The target was small ribosomal subunit protein cS23.

Target sequence: MERFVLKFLLIDKVIAVCLDQKISNERLNPLTEYFFWPQRDAWEDMKNFIDNNDWIDPKDAVNILNRITEVINFWEESAQLKKEDIKNLNIKFPDCVFIVM

Starting nanobody, numbered sequentially along the chain: EVQLVESGGGLVQPGGSLRLSCAASGRTSSIFLTAWFRQAPGQEREFVAGIFLPRDLNLYADSVRGRFTNSRDNSKNTLYLQMNSLRAEDTAVYYCAALALPPVVPPYPDEIYIYWGQGTLVTVSS

In silico complex, binder last:
């Protein structure tokens, strides 16, 4: 997505996601708080945000939600395989931001 | 800028209790996570407990769940860690951490501000 960036925070056994808007190549504007998985349904929380913000183009909405699903699925598989697989997040999802604690 | 000051560390017998405090000052309004980490000699720093804001979602490492209780003052400026049933393996320097959203201005795109305290030593000795 050219207008949006997904940022993921990985801490312990939680993955959290927020959505930023690209103002320019140099500037991001935070749109959401962090939504958590699996303690909450981060996908549903993001969908609710998007549904309340009709200025977000439907194509971007679909892409945002699908990317969240893809990242969470990959993260769950990697957690089962060991922490070294987390390094592959940046390779597989180069348009997302990952912060690992 | 955010400054974090831990207190409450000390020497305690196995099975004992301690309460750690972390006082935050400065530009605290953009903090979205406050957390405790610990580091024992020769070990990597590990996550202990955290509170995600604004909904105050508490998260605990498996090694401390049921023994440690994380909490926050209504003022949002002080994080507490109540440590019960302490064990020798809990001996470590405990660090308070705060993660804050950046201002709208550079650097981009990967900026999250991470602030650390100087640490407080907890020793559990038989």
């Amino acid at each position: 997505m050219e207008r949006f960036v997904l940022k993921f925070l990985l801490i312990d056994k939680v993955i959290a996601v927020c959505l930023d808007q690209k103002i320019s190549n140099e500037r991001l504007n935070p749109l959401t708080e962090y939504f958590f998985w699996p303690q909450r349904d981060a996908w549903e929380d993001m969908k609710n945000f998007i549904d309340n913000n009709d200025w977000i183009d439907p194509k971007d909405a679909v892409n945002i939600l699908n990317r969240i699903t893809e990242v969470i699925n990959f993260w769950e598989e990697s957690a089962q395989l060991k922490k070294e697989d987390i390094k592959n997040l940046n390779i597989k999802f180069p348009d997302c931001v990952f912060i690992v604690m | 800028e955010v400054q974090l000051v831990e207190s409450g560390g000390g020497l305690v017998q196995p099975g004992g209790s301690l309460r750690l405090s972390c006082a935050a000052s400065g530009r605290t309004s953009s903090i979205f996570l406050t957390a405790w980490f610990r580091q024992a000699p020769g070990q990597e720093r590990e996550f202990v407990a955290g509170i995600f804001l604004p909904r105050d979602l508490n998260l605990y490492a498996d090694s401390v769940r049921g023994r440690f209780t994380n909490s926050r003052d209504n003022s949002k400026n002080t994080l507490y860690l109540q440590m019960n049933s302490l064990r020798a393996e809990d001996t470590a320097v405990y660090y308070c951490a705060a993660l804050a959203l950046p201002p709208v201005v550079p650097p981009y795109p990967d900026e999250i501000y991470i602030y650390w305290g100087q640490g407080t030593l907890v020793t559990v000795s038989s």

All structures and outcomes described here were predicted by a model, and none was measured in an experiment.

## Step 1: R55G

Binder Arg55, in CDR2, formed a salt bridge with target Glu33 but also lay near the positive charge of target Arg40. The R55G variant, set against the starting design, was predicted to be an equivalent binder and was not kept. Gly55 made no stable contact, and binder Asp110 lost its packing against target Val97. Relief from repulsion by Arg40 may have offset the lost salt bridge.

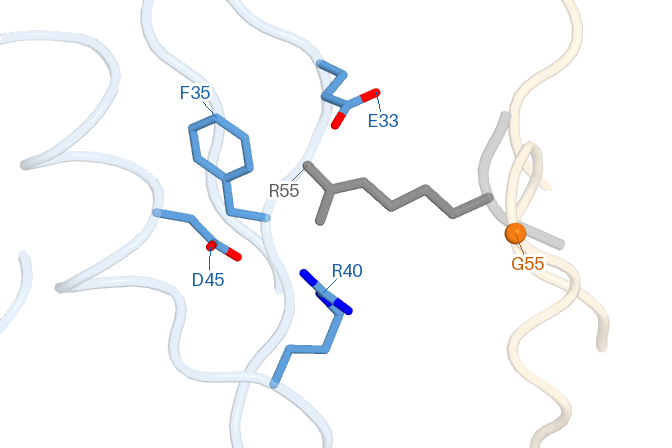
R55G with target Glu33, Phe35, Arg40 and Asp45, showing the old side chain in gray, the new in orange and target residues in blue. Throughout, dashed lines are the polar contacts of just the one model drawn; the text follows the consensus of the predictions, so the two can differ.

## Step 2: V105S

Binder Val105, in CDR3, had no consistent contact with the target. The V105S replacement left predicted binding as it was and was set aside. The serine only grazed target Arg27, probably too lightly for its hydroxyl to matter.

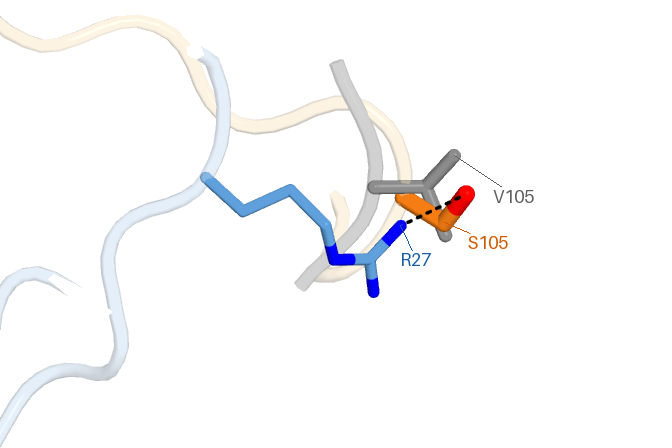
V105S shown with target Arg27.

## Step 3: R55E and P109Y

R55E reversed the charge facing target Glu33, and P109Y replaced a CDR3 proline that rested against target Leu28. In terms of predicted binding, the pair was a large step backward from the starting design. The complex could not be modelled reliably. Glutamate may have repelled Glu33, and tyrosine may have disturbed the loop's shape, but their effects could not be separated.

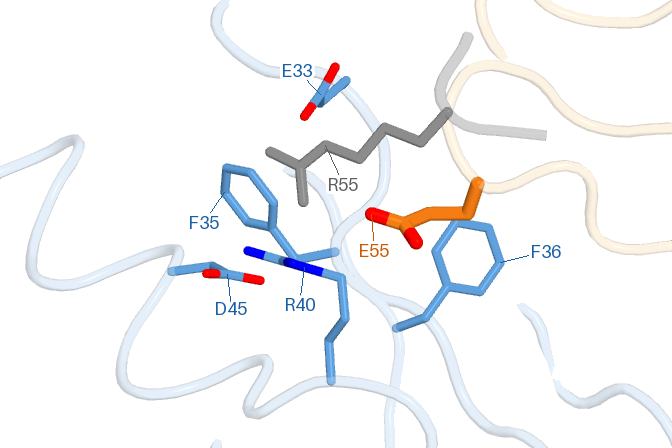
R55E shown with target Glu33, Phe35, Phe36, Arg40 and Asp45.

## Step 4: R55G and P109G

Glycine replaced both binder Arg55, the partner of target Glu33, and binder Pro109, which lay against target Leu28. This variant, set against the starting design, was predicted to be a far weaker binder. No dependable placement on the target emerged. Since R55G alone had been tolerated, the loss probably came from P109G or the combination, perhaps because glycine freed a backbone that proline had restrained.

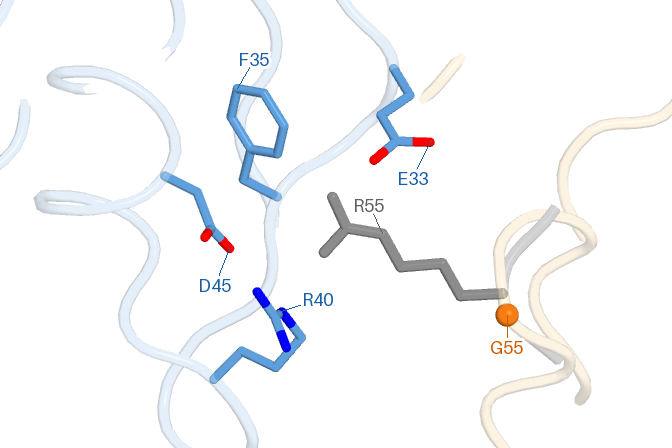
R55G laid onto the earlier design's pose, with target Glu33, Phe35, Arg40 and Asp45.

## Step 5: P109L

P109L alone exchanged the binder proline next to target Leu28 for a larger hydrophobic residue. Its effect was to weaken predicted binding, so the starting design remained the best so far. The variant's position on the target was uncertain. Tyrosine, glycine and leucine had now all appeared here in poorer variants, suggesting that proline's ring supplied a shape that bulk, flexibility and hydrophobicity could not replace.

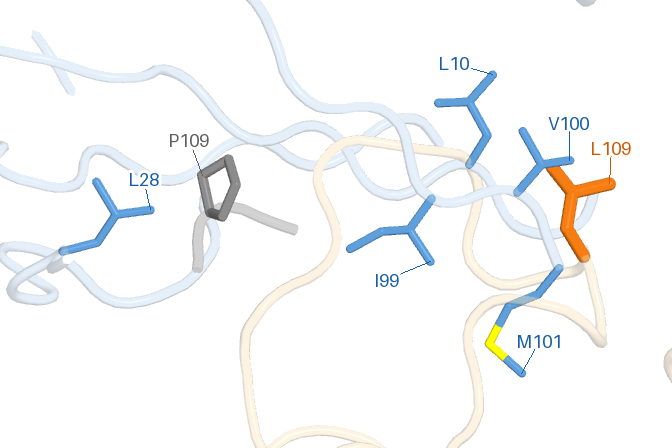
P109L laid onto the earlier design's pose, with target Leu10, Leu28, Ile99, Val100 and Met101.

## Step 6: P103E and E111L

Both replacements fell in CDR3, where Pro103 had no lasting target contact and Glu111 only brushed target Lys7. In terms of predicted binding, the pair was an improvement over the starting design, and both were carried forward.

Glu103 made no stable contact either, whereas Leu111 packed against target Lys7, Leu28 and Val97, and binder Asp110 lost its contact with Val97. Leucine plausibly suited this patch of two hydrophobic side chains and a lysine's hydrocarbon stem. Neither replacement was tried alone, however, and P103E could have helped through the loop's shape.

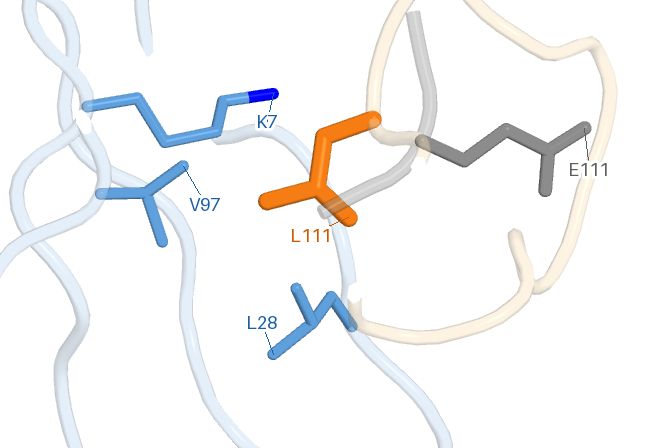
E111L shown with target Lys7, Leu28 and Val97.

## Step 7: L99I

Binder Leu99, in CDR3, touched both Leu9 and Met101 of the target. The L99I variant, set against the best design so far, was predicted to be a weaker binder and was dropped. Ile99 kept Met101 but lost Leu9, and packing against target Arg27 shifted from binder Val105 to Val104. Isoleucine branches closer to the backbone than leucine, which may have kept it from spanning both partners.

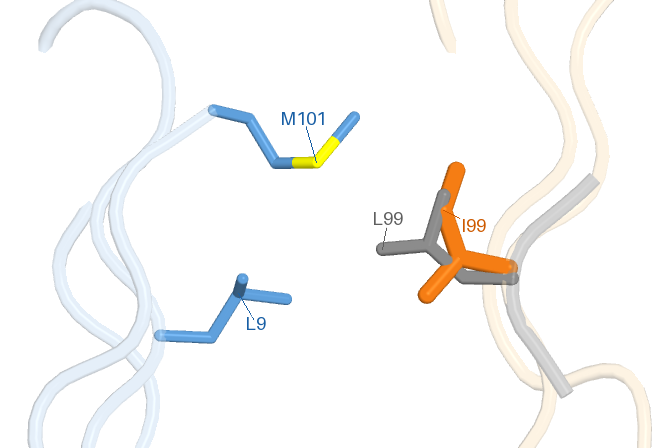
L99I shown with target Leu9 and Met101.

## Step 8: L101Y

Binder Leu101, also in CDR3, made only glancing contact with target Tyr34. L101Y left predicted binding essentially unchanged and was not adopted. The new ring did pack against Tyr34, and the contacts did not explain why this brought no gain.

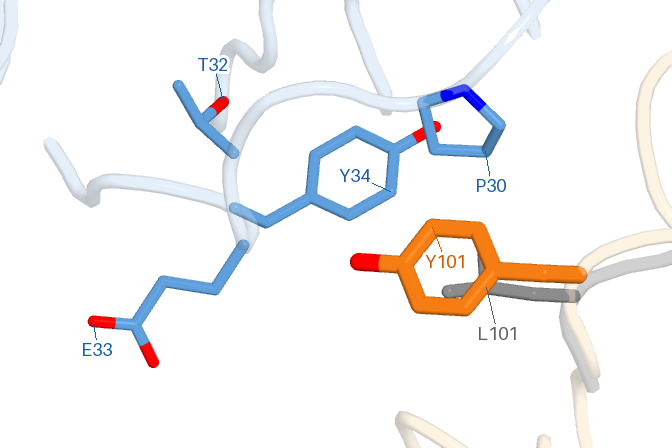
L101Y shown with target Pro30, Thr32, Glu33 and Tyr34.

## Step 9: F52Y

F52Y added a hydroxyl to a CDR2 phenylalanine that lay against target Leu9 and Phe36. In terms of predicted binding, it was a large improvement over the best design so far, and it was carried forward.

Tyr52 formed hydrogen bonds with target Glu33 and the backbone of target Tyr34, while its ring packed against Tyr34 and Phe36 and no longer against Leu9. A tyrosine hydroxyl can both donate and accept a hydrogen bond, so the gain likely came from engaging two polar groups while preserving aromatic packing.

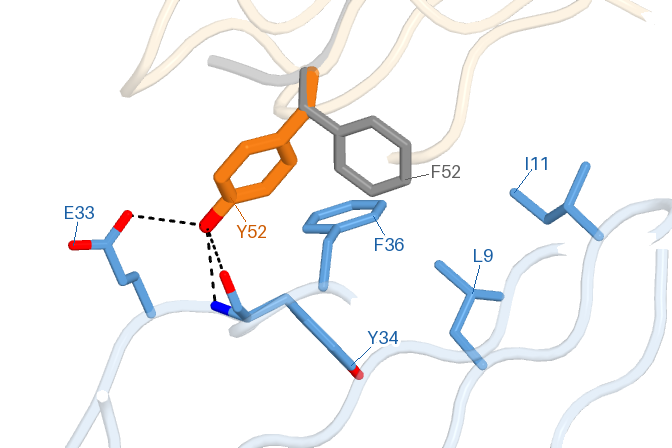
F52Y shown with target Leu9, Ile11, Glu33, Tyr34 and Phe36.

## Step 10: L57A and P106S

L57A shortened a CDR2 leucine that packed against target Phe36 and Gln39, and P106S replaced a CDR3 proline that skimmed target Glu26, Arg27 and Leu28. Set against the best design so far, the variant was predicted to be a weaker binder and was discarded. Neither new residue held a stable contact. Lost packing at position 57 was a plausible cause, though serine at 106 may have contributed.

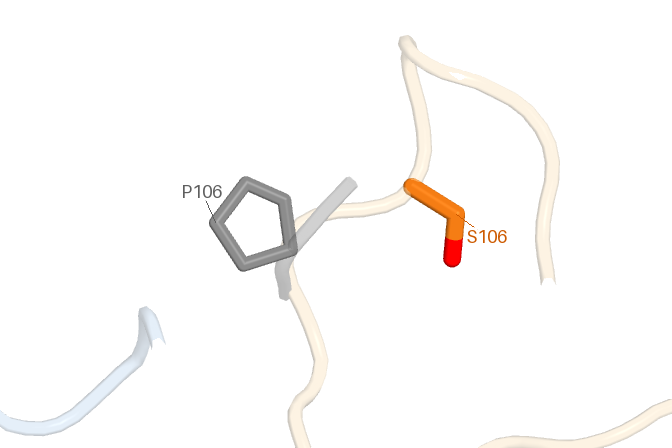
P106S with the old binder laid onto the new pose and no target residue near enough to draw.

## Step 11: I112V

I112V trimmed one carbon from a CDR3 side chain that rested on target Ile99. The replacement left predicted binding about where it was and was not kept. Val112 still reached Ile99, and binder Tyr108 gained packing against target Leu28. Either branched hydrophobic residue seemed sufficient here.

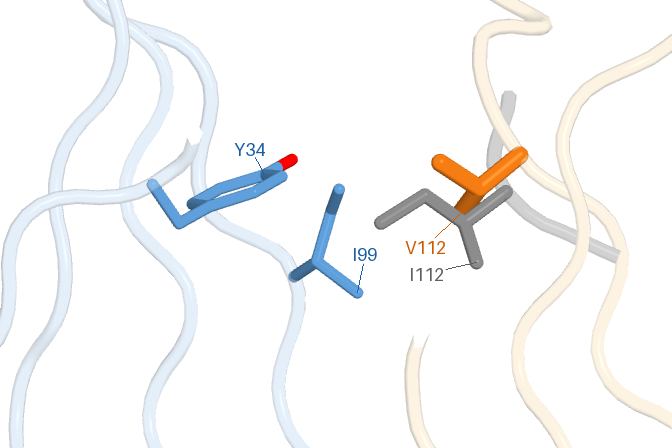
I112V shown with target Tyr34 and Ile99.

## Step 12: R55Y

R55Y put an uncharged aromatic residue in place of the binder arginine paired with target Glu33. In terms of predicted binding, it was neither a gain nor a loss relative to the best design so far, and arginine stayed. Tyr55 formed a hydrogen bond with the backbone of target Tyr34, and binder Pro54 came to rest against Glu33. Together with R55G, this suggested that the salt bridge offered little net benefit.

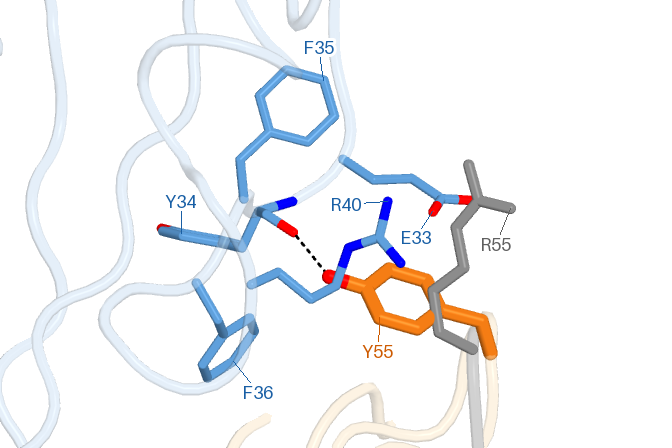
R55Y shown with target Glu33, Tyr34, Phe35, Phe36 and Arg40.

## Step 13: Y52R and L59M

Two CDR2 residues changed together: Tyr52, with its hydrogen bonds and packing across target Glu33, Tyr34 and Phe36, and Leu59, which touched target Val14, Phe36 and Gln39. The variant with Y52R and L59M, set against the best design so far, was predicted to be a far weaker binder and was dropped. It yielded no trustworthy arrangement of the complex. Given step 9, losing the tyrosine was a likely cause, but the methionine's share remained unknown.

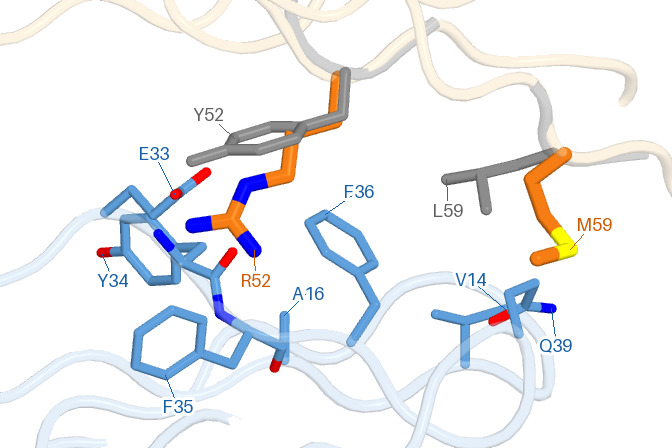
Y52R and L59M laid onto the earlier design's pose, with target Val14, Ala16, Glu33, Tyr34, Phe35, Phe36 and Gln39.

## Step 14: P106G

Binder Pro106 lightly touched target Glu26, Arg27 and Leu28. P106G made no appreciable difference to predicted binding and was not adopted. Gly106 still brushed Glu26 and Arg27. The proline ring thus appeared dispensable, which pointed toward L57A as the trouble in step 10, although serine need not behave like glycine.

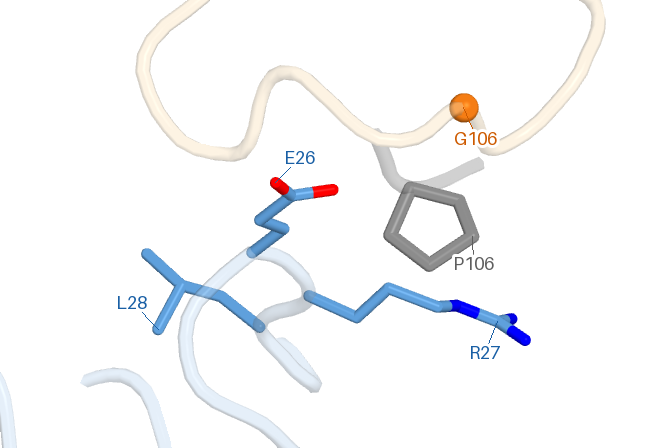
P106G shown with target Glu26, Arg27 and Leu28.

## Step 15: L33P

Binder Leu33, in CDR1, packed against Ile11 on a target strand. In terms of predicted binding, L33P was a large step backward from the best design so far and was discarded. The binder could no longer be placed with confidence. Proline lacks a backbone amide hydrogen and restricts backbone angles, so it may have distorted the local fold as well as removing a hydrophobic contact.

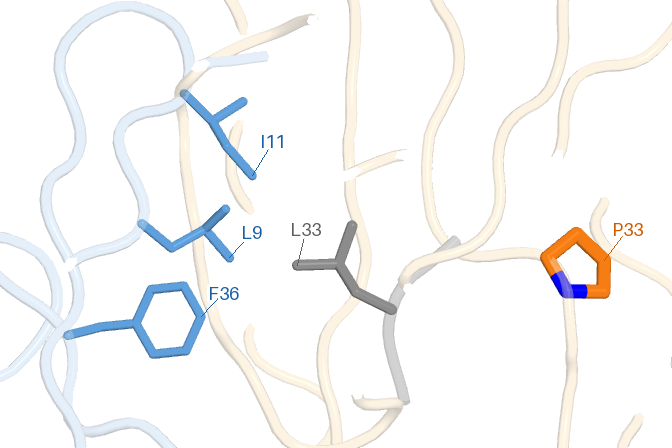
L33P laid onto the earlier design's pose, with target Leu9, Ile11 and Phe36.

## Step 16: L57M

L57M put a longer, more flexible side chain where binder Leu57 met target Phe36 and Gln39. It left predicted binding much as it was, and leucine was retained. Met57 kept both contacts and also reached target Arg40. Covering Phe36 and Gln39 seemed to be enough, with little to gain from extra reach.

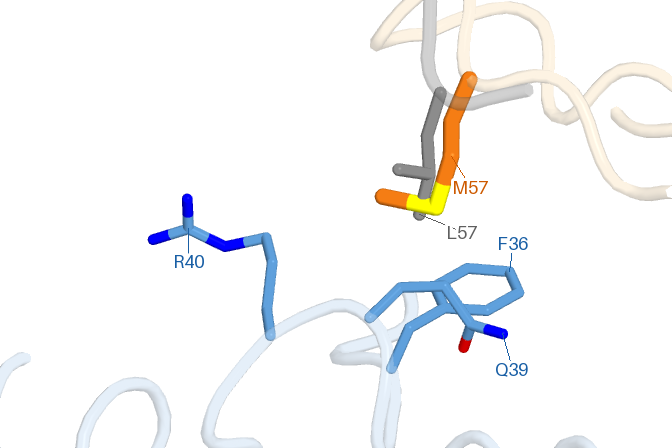
L57M shown with target Phe36, Gln39 and Arg40.

## Step 17: V104G

V104G removed a CDR3 side chain that had no persistent target contact. Its effect was to strengthen predicted binding, and it was kept.

Gly104 made no stable contact itself, but its neighbours gained several. Binder Val105 formed a backbone hydrogen bond to target Arg27, the backbones of binder Pro106 and target Leu28 became hydrogen bonded, and binder Tyr108 packed against target Glu26. Glycine allows backbone angles that valine disfavors, which probably let the loop settle along this stretch of the target.

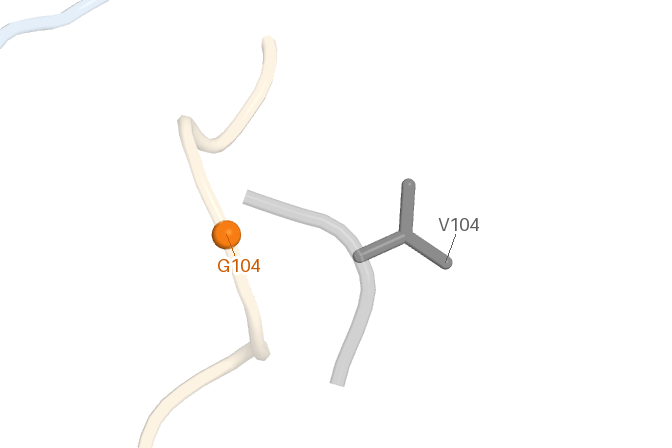
V104G with the old binder laid onto the new pose and no target residue near enough to draw.

## The resulting design

The best design overall carried F52Y, P103E, V104G and E111L. It was predicted to bind far better than the starting nanobody, and its interface was modelled with confidence.

Final sequence: EVQLVESGGGLVQPGGSLRLSCAASGRTSSIFLTAWFRQAPGQEREFVAGIYLPRDLNLYADSVRGRFTNSRDNSKNTLYLQMNSLRAEDTAVYYCAALALPEGVPPYPDLIYIYWGQGTLVTVSS

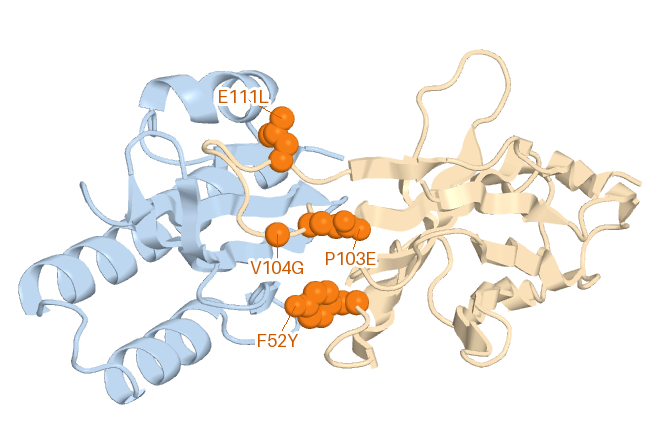
The whole final complex, with the target in pale blue, the binder in pale orange and the side chains that differ from the start as orange spheres.

## What the predictions favored

The predictions favored broad hydrophobic packing supported by well-placed hydrogen bonds. In CDR2, that meant tyrosine at 52 to engage target Glu33, Tyr34 and Phe36, with leucine or methionine at 57 and leucine at 59 covering target Phe36 and Gln39. Elsewhere it meant leucine at 33 against target Ile11, leucine at 99 spanning target Leu9 and Met101, and isoleucine or valine at 112 against target Ile99. Position 55 was permissive, accepting arginine, glycine or tyrosine.

In CDR3, backbone shape appeared to matter too. The favored loop had glycine at 104 and proline at 109, and formed backbone hydrogen bonds along target Glu26 to Leu28. Glu103 and Leu111 were supported only as a pair, and neither was among the main contacts of the final model, where binder Asp110 formed a salt bridge with target Lys7.

The framework also took part, although it was never varied. Binder Phe37 and Trp116 met target Met101, binder Phe47 met target Ile11 and Asp12, and binder Asp62 paired with target Lys13.

The changes to avoid, by these predictions, were proline at 33, isoleucine at 99, replacement of Pro109, and the pairs Y52R with L59M and L57A with P106S.